Swaps at the interface of a helical minibinder for N(4)-acetylcytidine amidohydrolase

The target is N(4)-acetylcytidine amidohydrolase from Gammaproteobacteria, an enzyme named for removing the acetyl group from N4-acetylcytidine; the sequence used may be one domain of it. The structures and binding effects described here were all computed, and none was measured.

Target sequence: MTFFARFEDDILAGKKTITIRDEAESHYVPGSIVTVSTLEQGRVFCQLKILSVTPVHLSQLNEFHAEQENMSLPQLKSVIQEIYPGLEQLFVIDYQIYSSNV

The binder is an 87-residue minibinder made largely of two helices.

Starting design: QNSMSAAQRRQMARMLRQAIRYMAYMAWEMRQEIAQLQQEIQQQQQQKKKKKKKKKKKKKIKILKKQLKKAKKILKRLRQMLKQVQQ

Predicted starting complex, target first:
């Protein structure tokens, strides 16, 4: 599982506990452990335990989702539309830190 | 094209999806920075002594617009390649 490097500190601090993905990345199993790396360099920096994978429509995103991304809600919706053009069906993946010894 | 195994196609699709995510976020950031600089230029139009700073911001906007155009072309190509690998 990959994240932009700008999120590493928030993930390790437990401040960022969700990621929003499309269906192609909705296959994670609750209870499973995933290795996490930076998107930019592929550097592994932690392991996460997957808690849930929840289908969410673009219109159902709220201020909690936006705060998790350090954005306003309009900014969050606009960046999602840039990454996933025309997509309205999203998946919220909830997780917690499993191990930071990497 | 059709010489790739199913596993090779899945790996290529993962790599292309990561590249698309990276480039799309960079394009979005460039667009946010352009909008911010344009707003700052509008606010500075009433201050004559800031003419040099206004010119510097306009030059940066021009550079960012060129980079954004290139990023959009790369994204279009990456998305086309992803479709081909997934079919």
């Amino acid at each position: 599982m990959t994240f932009f490097a700008r999120f590493e500190d928030d993930i390790l601090a437990g401040k960022k506990t969700i990621t929003i993905r499309d269906e192609a990345e909705s296959h994670y199993v609750p209870g499973s452990i995933v290795t996490v790396s930076t998107l930019e360099q592929g550097r592994v920096f932690c392991q996460l335990k997957i808690l849930s994978v929840t289908p969410v429509h673009l219109s159902q995103l709220n201020e909690f989702h936006a705060e998790q991304e350090n954005m306003s809600l309009p900014q969050l919706k606009s960046v999602i539309q840039e990454i996933y053009p025309g997509l309205e069906q999203l998946f919220v993946i909830d997780y917690q830190i499993y191990s930071s010894n990497v | 094209q059709n010489s790739m195994s199913a596993a090779q196609r899945r790996q290529m699709a993962r790599m292309l999806r990561q590249a698309i995510r990276y480039m799309a976020y960079m394009a979005w950031e460039m667009r946010q920075e352009i909008a911010q600089l344009q707003q700052e230029i509008q606010q500075q139009q009433q201050q004559k002594k800031k003419k040099k700073k206004k010119k510097k911001k306009k030059k940066k906007i021009k550079i960012l617009k060129k980079q954004l155009k290139k990023a959009k072309k790369i994204l279009k190509r990456l998305r086309q390649m992803l479709k081909q690998v997934q079919q």

In the modelled complex, the first binder helix supplied most of the interface. Its Arg17 formed a salt bridge with target Asp22, and Gln18 lay against target Leu39. Binder Arg21 hydrogen-bonded to both the backbone and the side chain of target Thr2 and packed on Leu39, although it also sat near a like charge, target Arg21. Binder Tyr22 rested on target Glu40. Further along, Ala24 fitted against target Glu82 and Ile83, while Tyr25 packed on target Phe4, Arg6 and Val79 and hydrogen-bonded to Arg6. Trp28 covered target Met71, Gln75, Ser78, Val79 and Glu82, with a hydrogen bond to Ser78, and Arg31 formed a salt bridge with Glu82. From the second helix, Arg79 hydrogen-bonded to the backbone of Glu82 and packed on Pro85. This design was the first parent.

The first candidate carried alanine 27 to serine, on the first helix. Ala27 had only a marginal contact with target Glu82. The swap is predicted to be neutral, and the parent was kept. Ser27 made the same marginal contact, probably because serine is little larger than alanine.

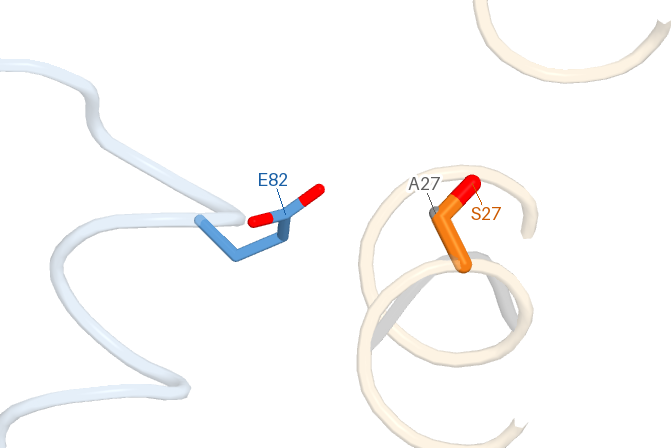
Alanine 27 to serine near target Glu82, with the old side chain in gray, the new one in orange and the target in blue. Throughout, dashed lines are the polar contacts of just the one model drawn; the text counts only contacts that most of the models share.

Next came glutamine 18 to valine. Gln18 packed on target Leu39 near one end of the interface. Predicted affinity was about the same, so the parent did not change. Val18 still packed on Leu39, which suggests that a nonpolar side chain can stand in for glutamine beside this nonpolar neighbor.

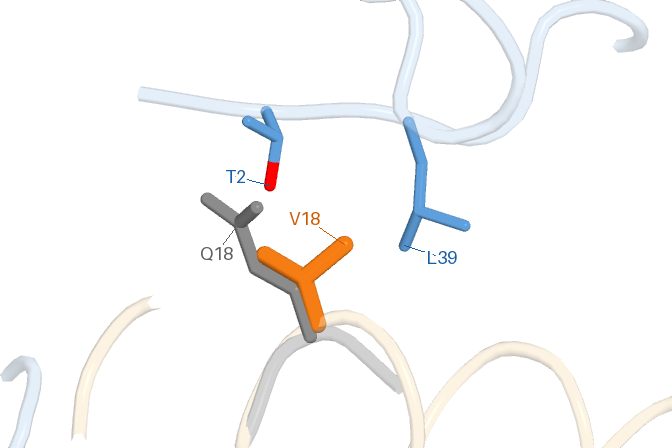
Glutamine 18 to valine, with target Thr2 and Leu39.

Another candidate combined arginine 17 to isoleucine with arginine 21 to lysine. Arg17 held the salt bridge to target Asp22; Arg21 held the hydrogen bonds to Thr2 and packed on Leu39. The pair is predicted to be deleterious, and the parent stayed in place. The model no longer settled on a reliable placement, so no new contacts can be read. Isoleucine has no charge to offer Asp22, which may have contributed, but the two swaps cannot be separated here.

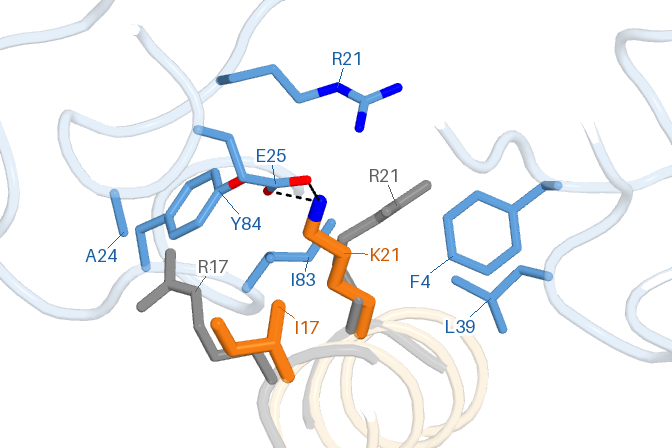
Arginine 17 to isoleucine and arginine 21 to lysine, with target residues including Arg21, Glu25, Leu39 and Tyr84.

The following candidate had one swap, glutamine 45 to asparagine, toward the end of the first helix. Gln45 had no steady contact with the target. The swap is predicted to be beneficial, and this candidate became the parent. Asn45 did not touch the target steadily either, so the contacts do not explain the gain.

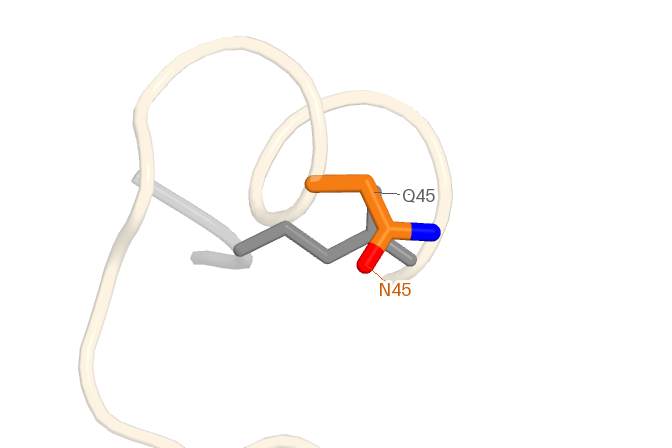
Glutamine 45 to asparagine, where no target residue is close enough to be drawn.

Position 18 was then revisited with glutamine 18 to asparagine. In the parent, Gln18 packed on target Leu39. The modelled interface neither improved nor deteriorated appreciably, and the parent was retained. Asn18 kept the Leu39 contact and added a hydrogen bond to Thr2. That extra bond brought no predicted benefit, perhaps because the shorter side chain gave up something in exchange.

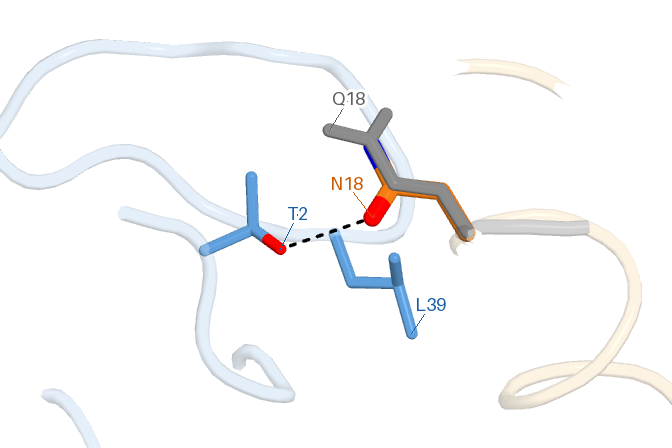
Glutamine 18 to asparagine, with target Thr2 and Leu39.

One candidate joined isoleucine 20 to leucine with alanine 27 to phenylalanine. Both old residues were at the margin of the interface, Ile20 just reaching target Ile83 and Ala27 just reaching Glu82. Together the swaps are predicted to be strongly deleterious, and the parent remained. The binder's placement became uncertain. Phenylalanine is much bulkier than alanine and may not have fitted beside Glu82, though the share owed to each swap is unknown.

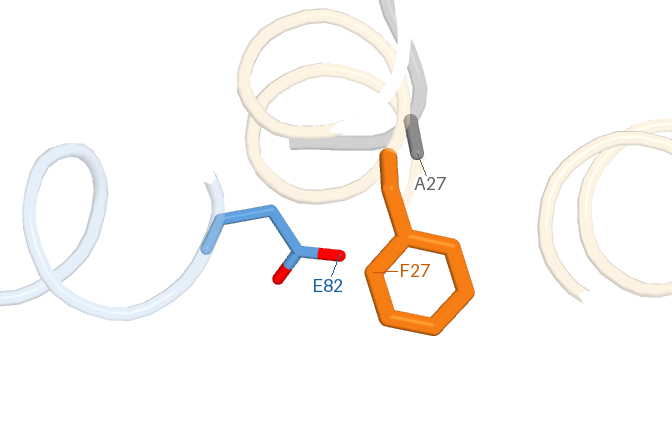
Alanine 27 to phenylalanine, laid onto the earlier design's pose, with target Glu82.

A triple candidate brought isoleucine 20 to serine, arginine 21 to leucine and tyrosine 25 to tryptophan. Ile20 made slight contact with target Ile83. Arg21 hydrogen-bonded to Thr2 and packed on Leu39, and Tyr25 packed on Phe4, Arg6 and Val79 while hydrogen-bonding to Arg6. Predicted affinity was far lower, and the parent was unchanged. No dependable arrangement emerged from the model. Leucine cannot make arginine's hydrogen bonds to Thr2, a plausible part of the loss, but the swaps were not tested apart.

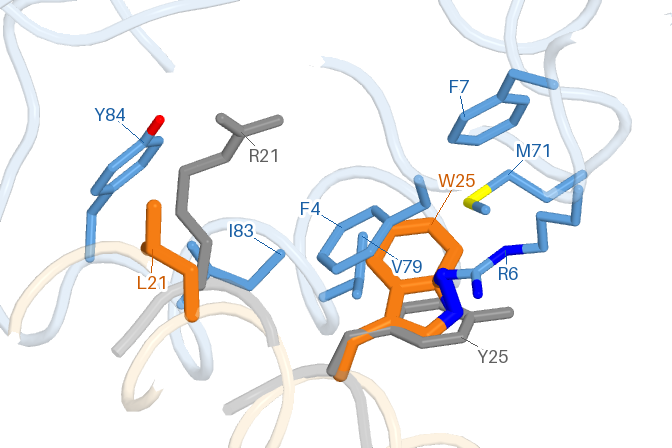
Arginine 21 to leucine and tyrosine 25 to tryptophan, with target residues including Phe4, Arg6, Val79 and Ile83.

Three swaps also made up the next candidate: arginine 17 to asparagine, arginine 21 to leucine and tyrosine 22 to phenylalanine. In the parent, Arg17 bridged to both target Asp22 and Glu25, Arg21 bonded to Thr2 and packed on Leu39, and Tyr22 packed on Leu39 and Glu40. The combination is predicted to diminish binding severely, so the parent held. Again the modelled pose was unreliable. Two positive charges facing a partly acidic patch had been removed, which may be the main reason, although no single swap can be blamed.

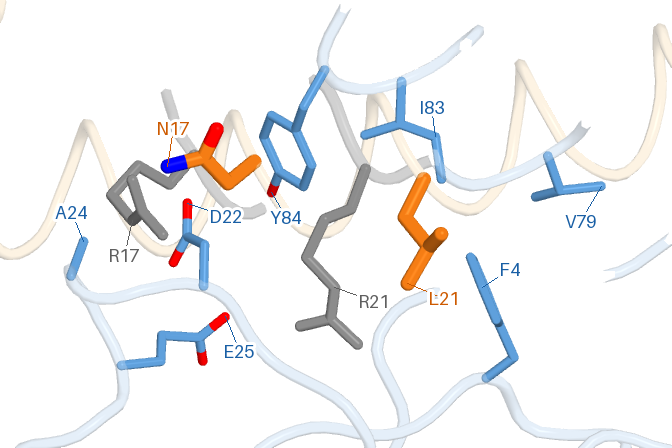
Arginine 17 to asparagine and arginine 21 to leucine, with target residues including Phe4, Asp22, Glu25 and Ile83.

Then tyrosine 22 to isoleucine, alanine 24 to histidine and arginine 31 to glutamate were introduced together. Tyr22 packed on target Leu39 and Glu40, Ala24 on Glu82 and Ile83, and Arg31 formed its salt bridge with Glu82. The modelled interface deteriorated greatly, and the parent was not replaced. The binder could not be placed with confidence. Glutamate 31 would put a negative charge where a positive one had paired with Glu82, a likely contributor within an unresolved set of three.

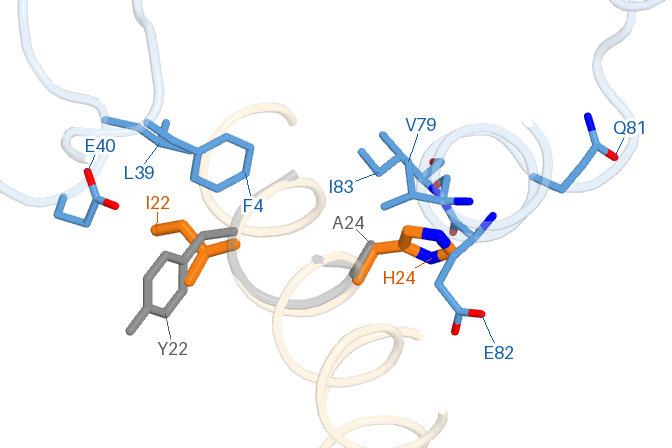
Tyrosine 22 to isoleucine and alanine 24 to histidine, laid onto the earlier design's pose, with target residues including Leu39, Glu40, Glu82 and Ile83.

A single swap followed, tryptophan 28 to phenylalanine, in the middle of the first helix's contact surface. Trp28 packed on target Met71, Gln75, Ser78, Val79 and Glu82 and hydrogen-bonded to Ser78. The swap is predicted to be deleterious, and the parent was carried on. Phe28 still packed on Met71, Gln75, Ser78 and Val79, but lost Glu82 and the hydrogen bond. Nearby, Ala27 now packed on Glu82 and Gln32 bonded to Gln75. The smaller ring, with no polar group, probably could not replace what tryptophan supplied.

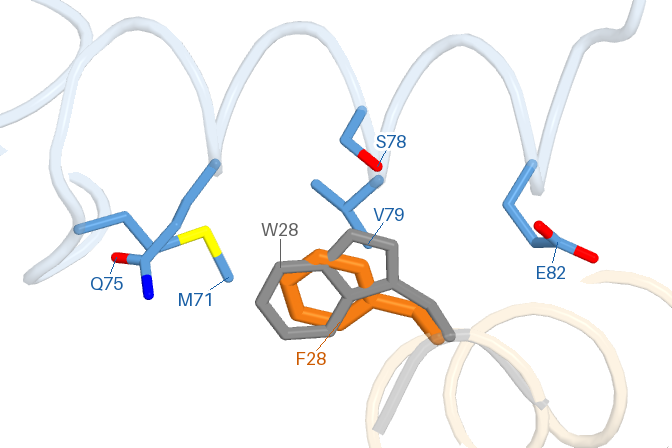
Tryptophan 28 to phenylalanine, with target Met71, Gln75, Ser78, Val79 and Glu82.

Another three-part candidate held arginine 21 to tyrosine, alanine 24 to valine and tyrosine 25 to aspartate. Arg21 bonded to target Thr2 and packed on Leu39; Ala24 packed on Glu82 and Ile83; Tyr25 packed on Phe4, Arg6 and Val79 and bonded to Arg6. It is predicted to be highly deleterious, leaving the parent as it was. The model gave no trustworthy contacts. Aspartate lacks the aromatic ring that had covered Phe4 and Val79, which could account for part of the loss.

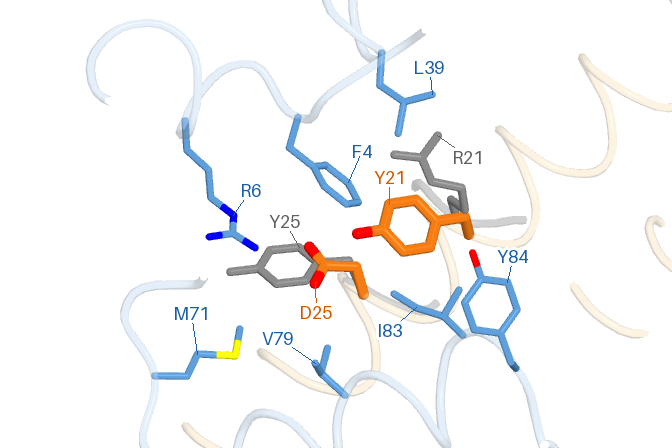
Arginine 21 to tyrosine and tyrosine 25 to aspartate, laid onto the earlier design's pose, with target residues including Phe4, Arg6, Leu39 and Val79.

Serine 3 to asparagine, alanine 27 to valine and arginine 31 to lysine were combined next. Ser3, in a loop, had no steady target contact; Ala27 made slight contact with target Glu82, and Arg31 formed a salt bridge with it. The modelled interface improved, and this candidate became the new parent. Asn3 remained clear of the target, Val27 now packed on Glu82, and Lys31 kept the salt bridge. Valine's extra bulk may have helped, but the gain belongs to the set.

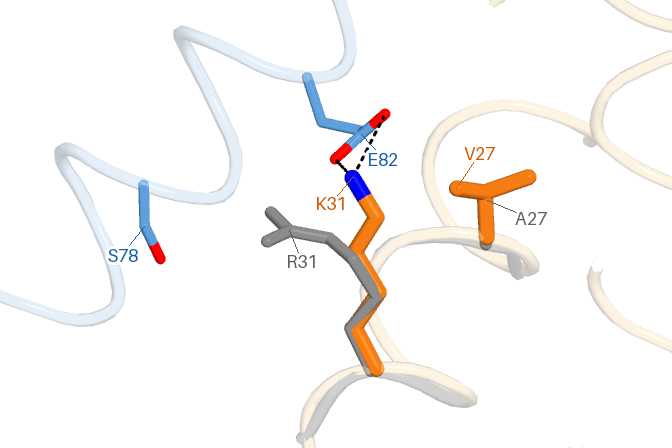
Alanine 27 to valine and arginine 31 to lysine, with target Ser78 and Glu82.

The next candidate changed two sites away from the interface: glutamine 47 to glycine, in a loop, and lysine 60 to arginine, on the second helix. Neither old residue touched the target steadily. Together they are predicted to boost binding by a large margin, and the candidate became the parent. Gly47 and Arg60 made no steady target contact, so the contacts leave this gain unexplained, and the two swaps cannot be told apart.

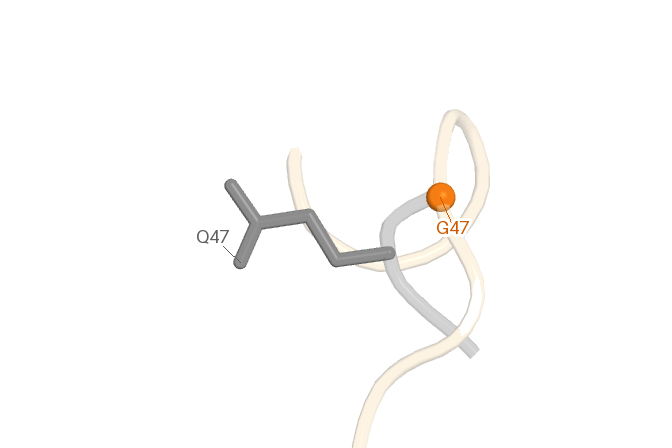
Glutamine 47 to glycine, where no target residue is close enough to be drawn.

Glutamine 18 to arginine, valine 27 to leucine and lysine 31 to arginine came as a group. Gln18 packed on target Leu39, Val27 on Glu82, and Lys31 formed the salt bridge with Glu82. Predicted affinity dropped sharply, and the parent was kept. Arg18 still packed on Leu39 and Arg31 still bridged to Glu82, but Leu27 made only slight contact. Elsewhere, Arg17 lost its bridge to Glu25 and Arg21 its hydrogen bonds to Thr2, while Ile20 and Arg21 packed on Ile83 and Tyr22 on Phe4. The lost polar contacts probably outweighed the new packing; which swap caused this is unclear.

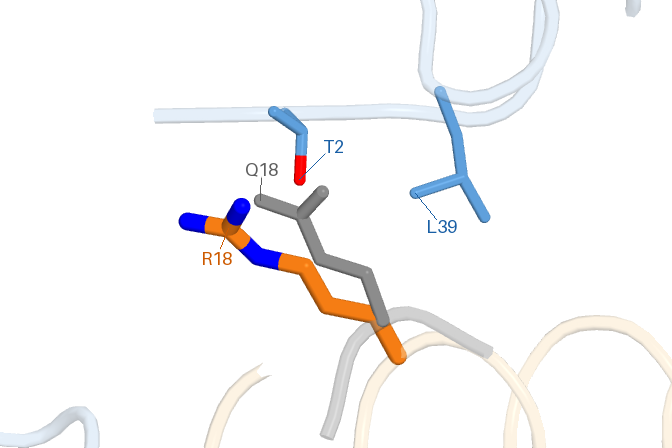
Glutamine 18 to arginine, with target Thr2 and Leu39.

Alanine 24 to leucine was then tried alone. Ala24 packed on target Glu82 and Ile83. The swap is predicted to be strongly deleterious, and the parent stood. With leucine there, the model found no firm placement for the binder. The likely reason is size: the space beside Glu82 and Ile83 seems to suit a small side chain.

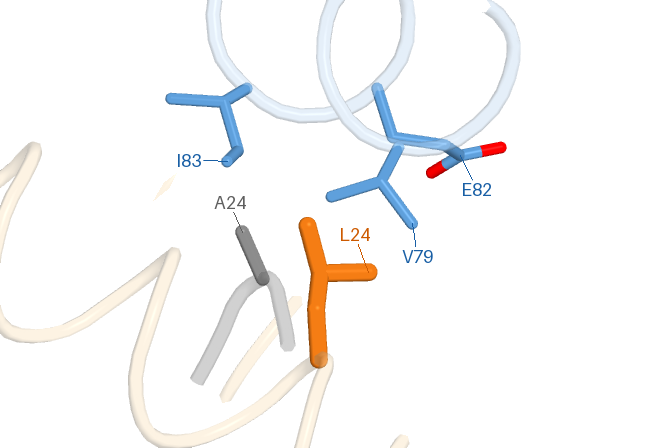
Alanine 24 to leucine, with target Val79, Glu82 and Ile83.

Arginine 17 to valine was likewise a lone swap. Arg17 formed salt bridges with target Asp22 and Glu25. It is predicted to diminish binding, so the parent was not displaced. Val17 only grazed Glu25, while neighboring Gln18 gained packing and a hydrogen bond with Thr2. Those gains evidently did not make up for the positive charge that valine lacks.

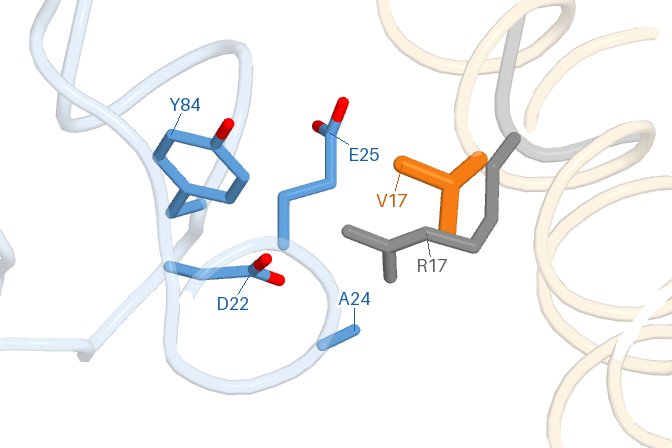
Arginine 17 to valine, with target Asp22, Ala24, Glu25 and Tyr84.

The next candidate replaced the large central side chain with a small one, tryptophan 28 to serine. Trp28 packed on target Met71, Gln75, Ser78, Val79 and Glu82 and bonded to Ser78. Predicted affinity was much lower, and the parent was retained. Ser28 kept only a hydrogen bond to Gln75. Arg17 lost Glu25 and binder Arg21 lost its bonds to Thr2, packing on target Arg21 instead; Ile20 moved onto Ile83 and Tyr22 onto Phe4. Serine is probably too small to fill tryptophan's place.

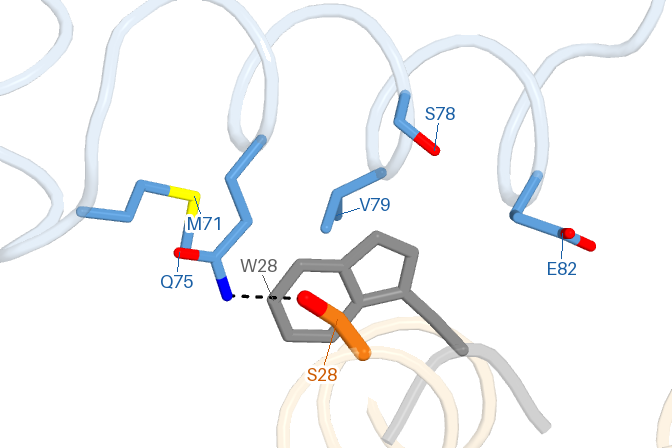
Tryptophan 28 to serine, with target Met71, Gln75, Ser78, Val79 and Glu82.

Methionine 4 to leucine, methionine 30 to tyrosine and glutamine 67 to lysine formed another set, in a loop, the first helix and the second helix respectively. None of the old residues had a steady target contact. The set is predicted to be neutral, and the parent was unchanged. The new residues stayed clear of the target as well, which fits the lack of effect.

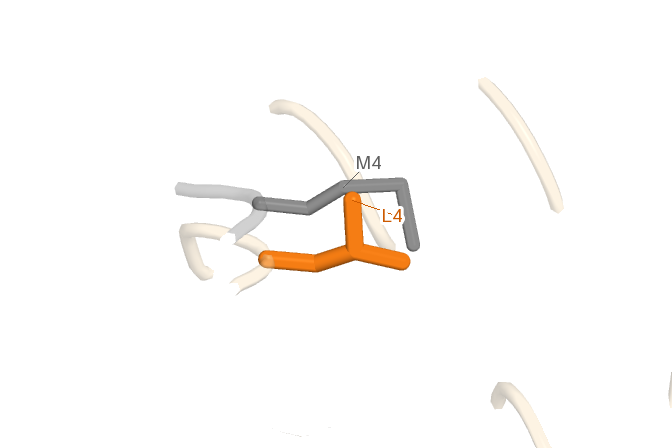
Methionine 4 to leucine, where no target residue is close enough to be drawn.

The last candidate had tyrosine 22 to glutamine. Tyr22 packed on target Glu40. Predicted affinity barely moved, and the parent remained. Gln22 made light contact with Phe4, Leu39 and Glu40, suggesting that a polar side chain without a ring is adequate at this spot.

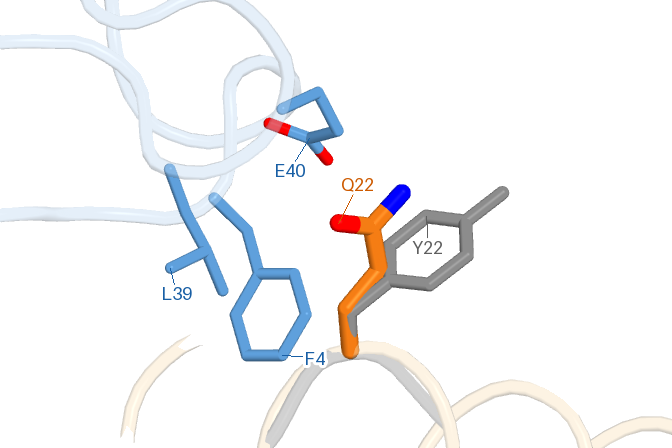
Tyrosine 22 to glutamine, with target Phe4, Leu39 and Glu40.

The overall best was therefore the parent that gained glycine 47 and arginine 60. It also carried asparagine 3, valine 27, lysine 31 and asparagine 45, and its predicted affinity is far higher than that of the starting design.

Final design: QNNMSAAQRRQMARMLRQAIRYMAYMVWEMKQEIAQLQQEIQQQNQGKKKKKKKKKKKKRIKILKKQLKKAKKILKRLRQMLKQVQQ

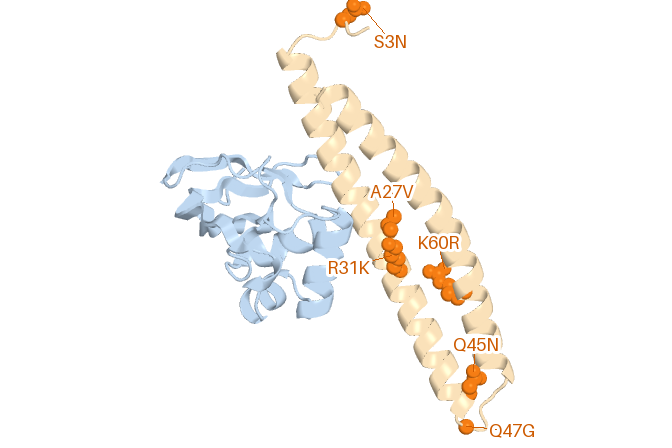
The whole final complex, with the target in pale blue, the binder in pale orange and the side chains that differ from the start as orange spheres.

For this target, the predictions favor a first helix with a large aromatic residue at its center and positive charges on either side. Trp28 has the clearest support: phenylalanine alone lowered predicted affinity and serine alone lowered it far more, so both the size of the side chain and its hydrogen bond to target Ser78 appear useful. Position 17 calls for a positive charge facing target Asp22 and Glu25. Valine alone was predicted to be worse, and the candidates with isoleucine or asparagine there also lost ground, though alongside other swaps.

Position 24 favors alanine against target Glu82 and Ile83. Leucine alone was strongly unfavorable, and histidine and valine appeared only in combinations that did poorly. At position 31, arginine and lysine both formed the salt bridge with target Glu82; glutamate is best avoided on grounds of charge, although it was tried only with other swaps. Position 27 accepted serine, and valine was part of a predicted gain, whereas phenylalanine and leucine appeared in sets that fell sharply. A modest side chain looks the safer choice there.

Arg21 and Tyr25 seem worth keeping for their contacts with target Thr2 and Leu39, and with Phe4, Arg6 and Val79. The evidence is less direct, because neither was ever changed alone. Arg79 on the second helix reached the backbone of target Glu82 and Ile83 in the final model but was never varied, so its importance is untested.

Other positions were more forgiving. Position 18 took valine or asparagine with little predicted change, though arginine appeared in a set that did badly. Position 22 accepted glutamine, while isoleucine and phenylalanine were seen only in unfavorable combinations. Finally, the gains that came with asparagine 45, and with glycine 47 and arginine 60 together, arose without steady target contact. Sites away from the interface therefore merit attention too, even though the contacts cannot say why these swaps helped.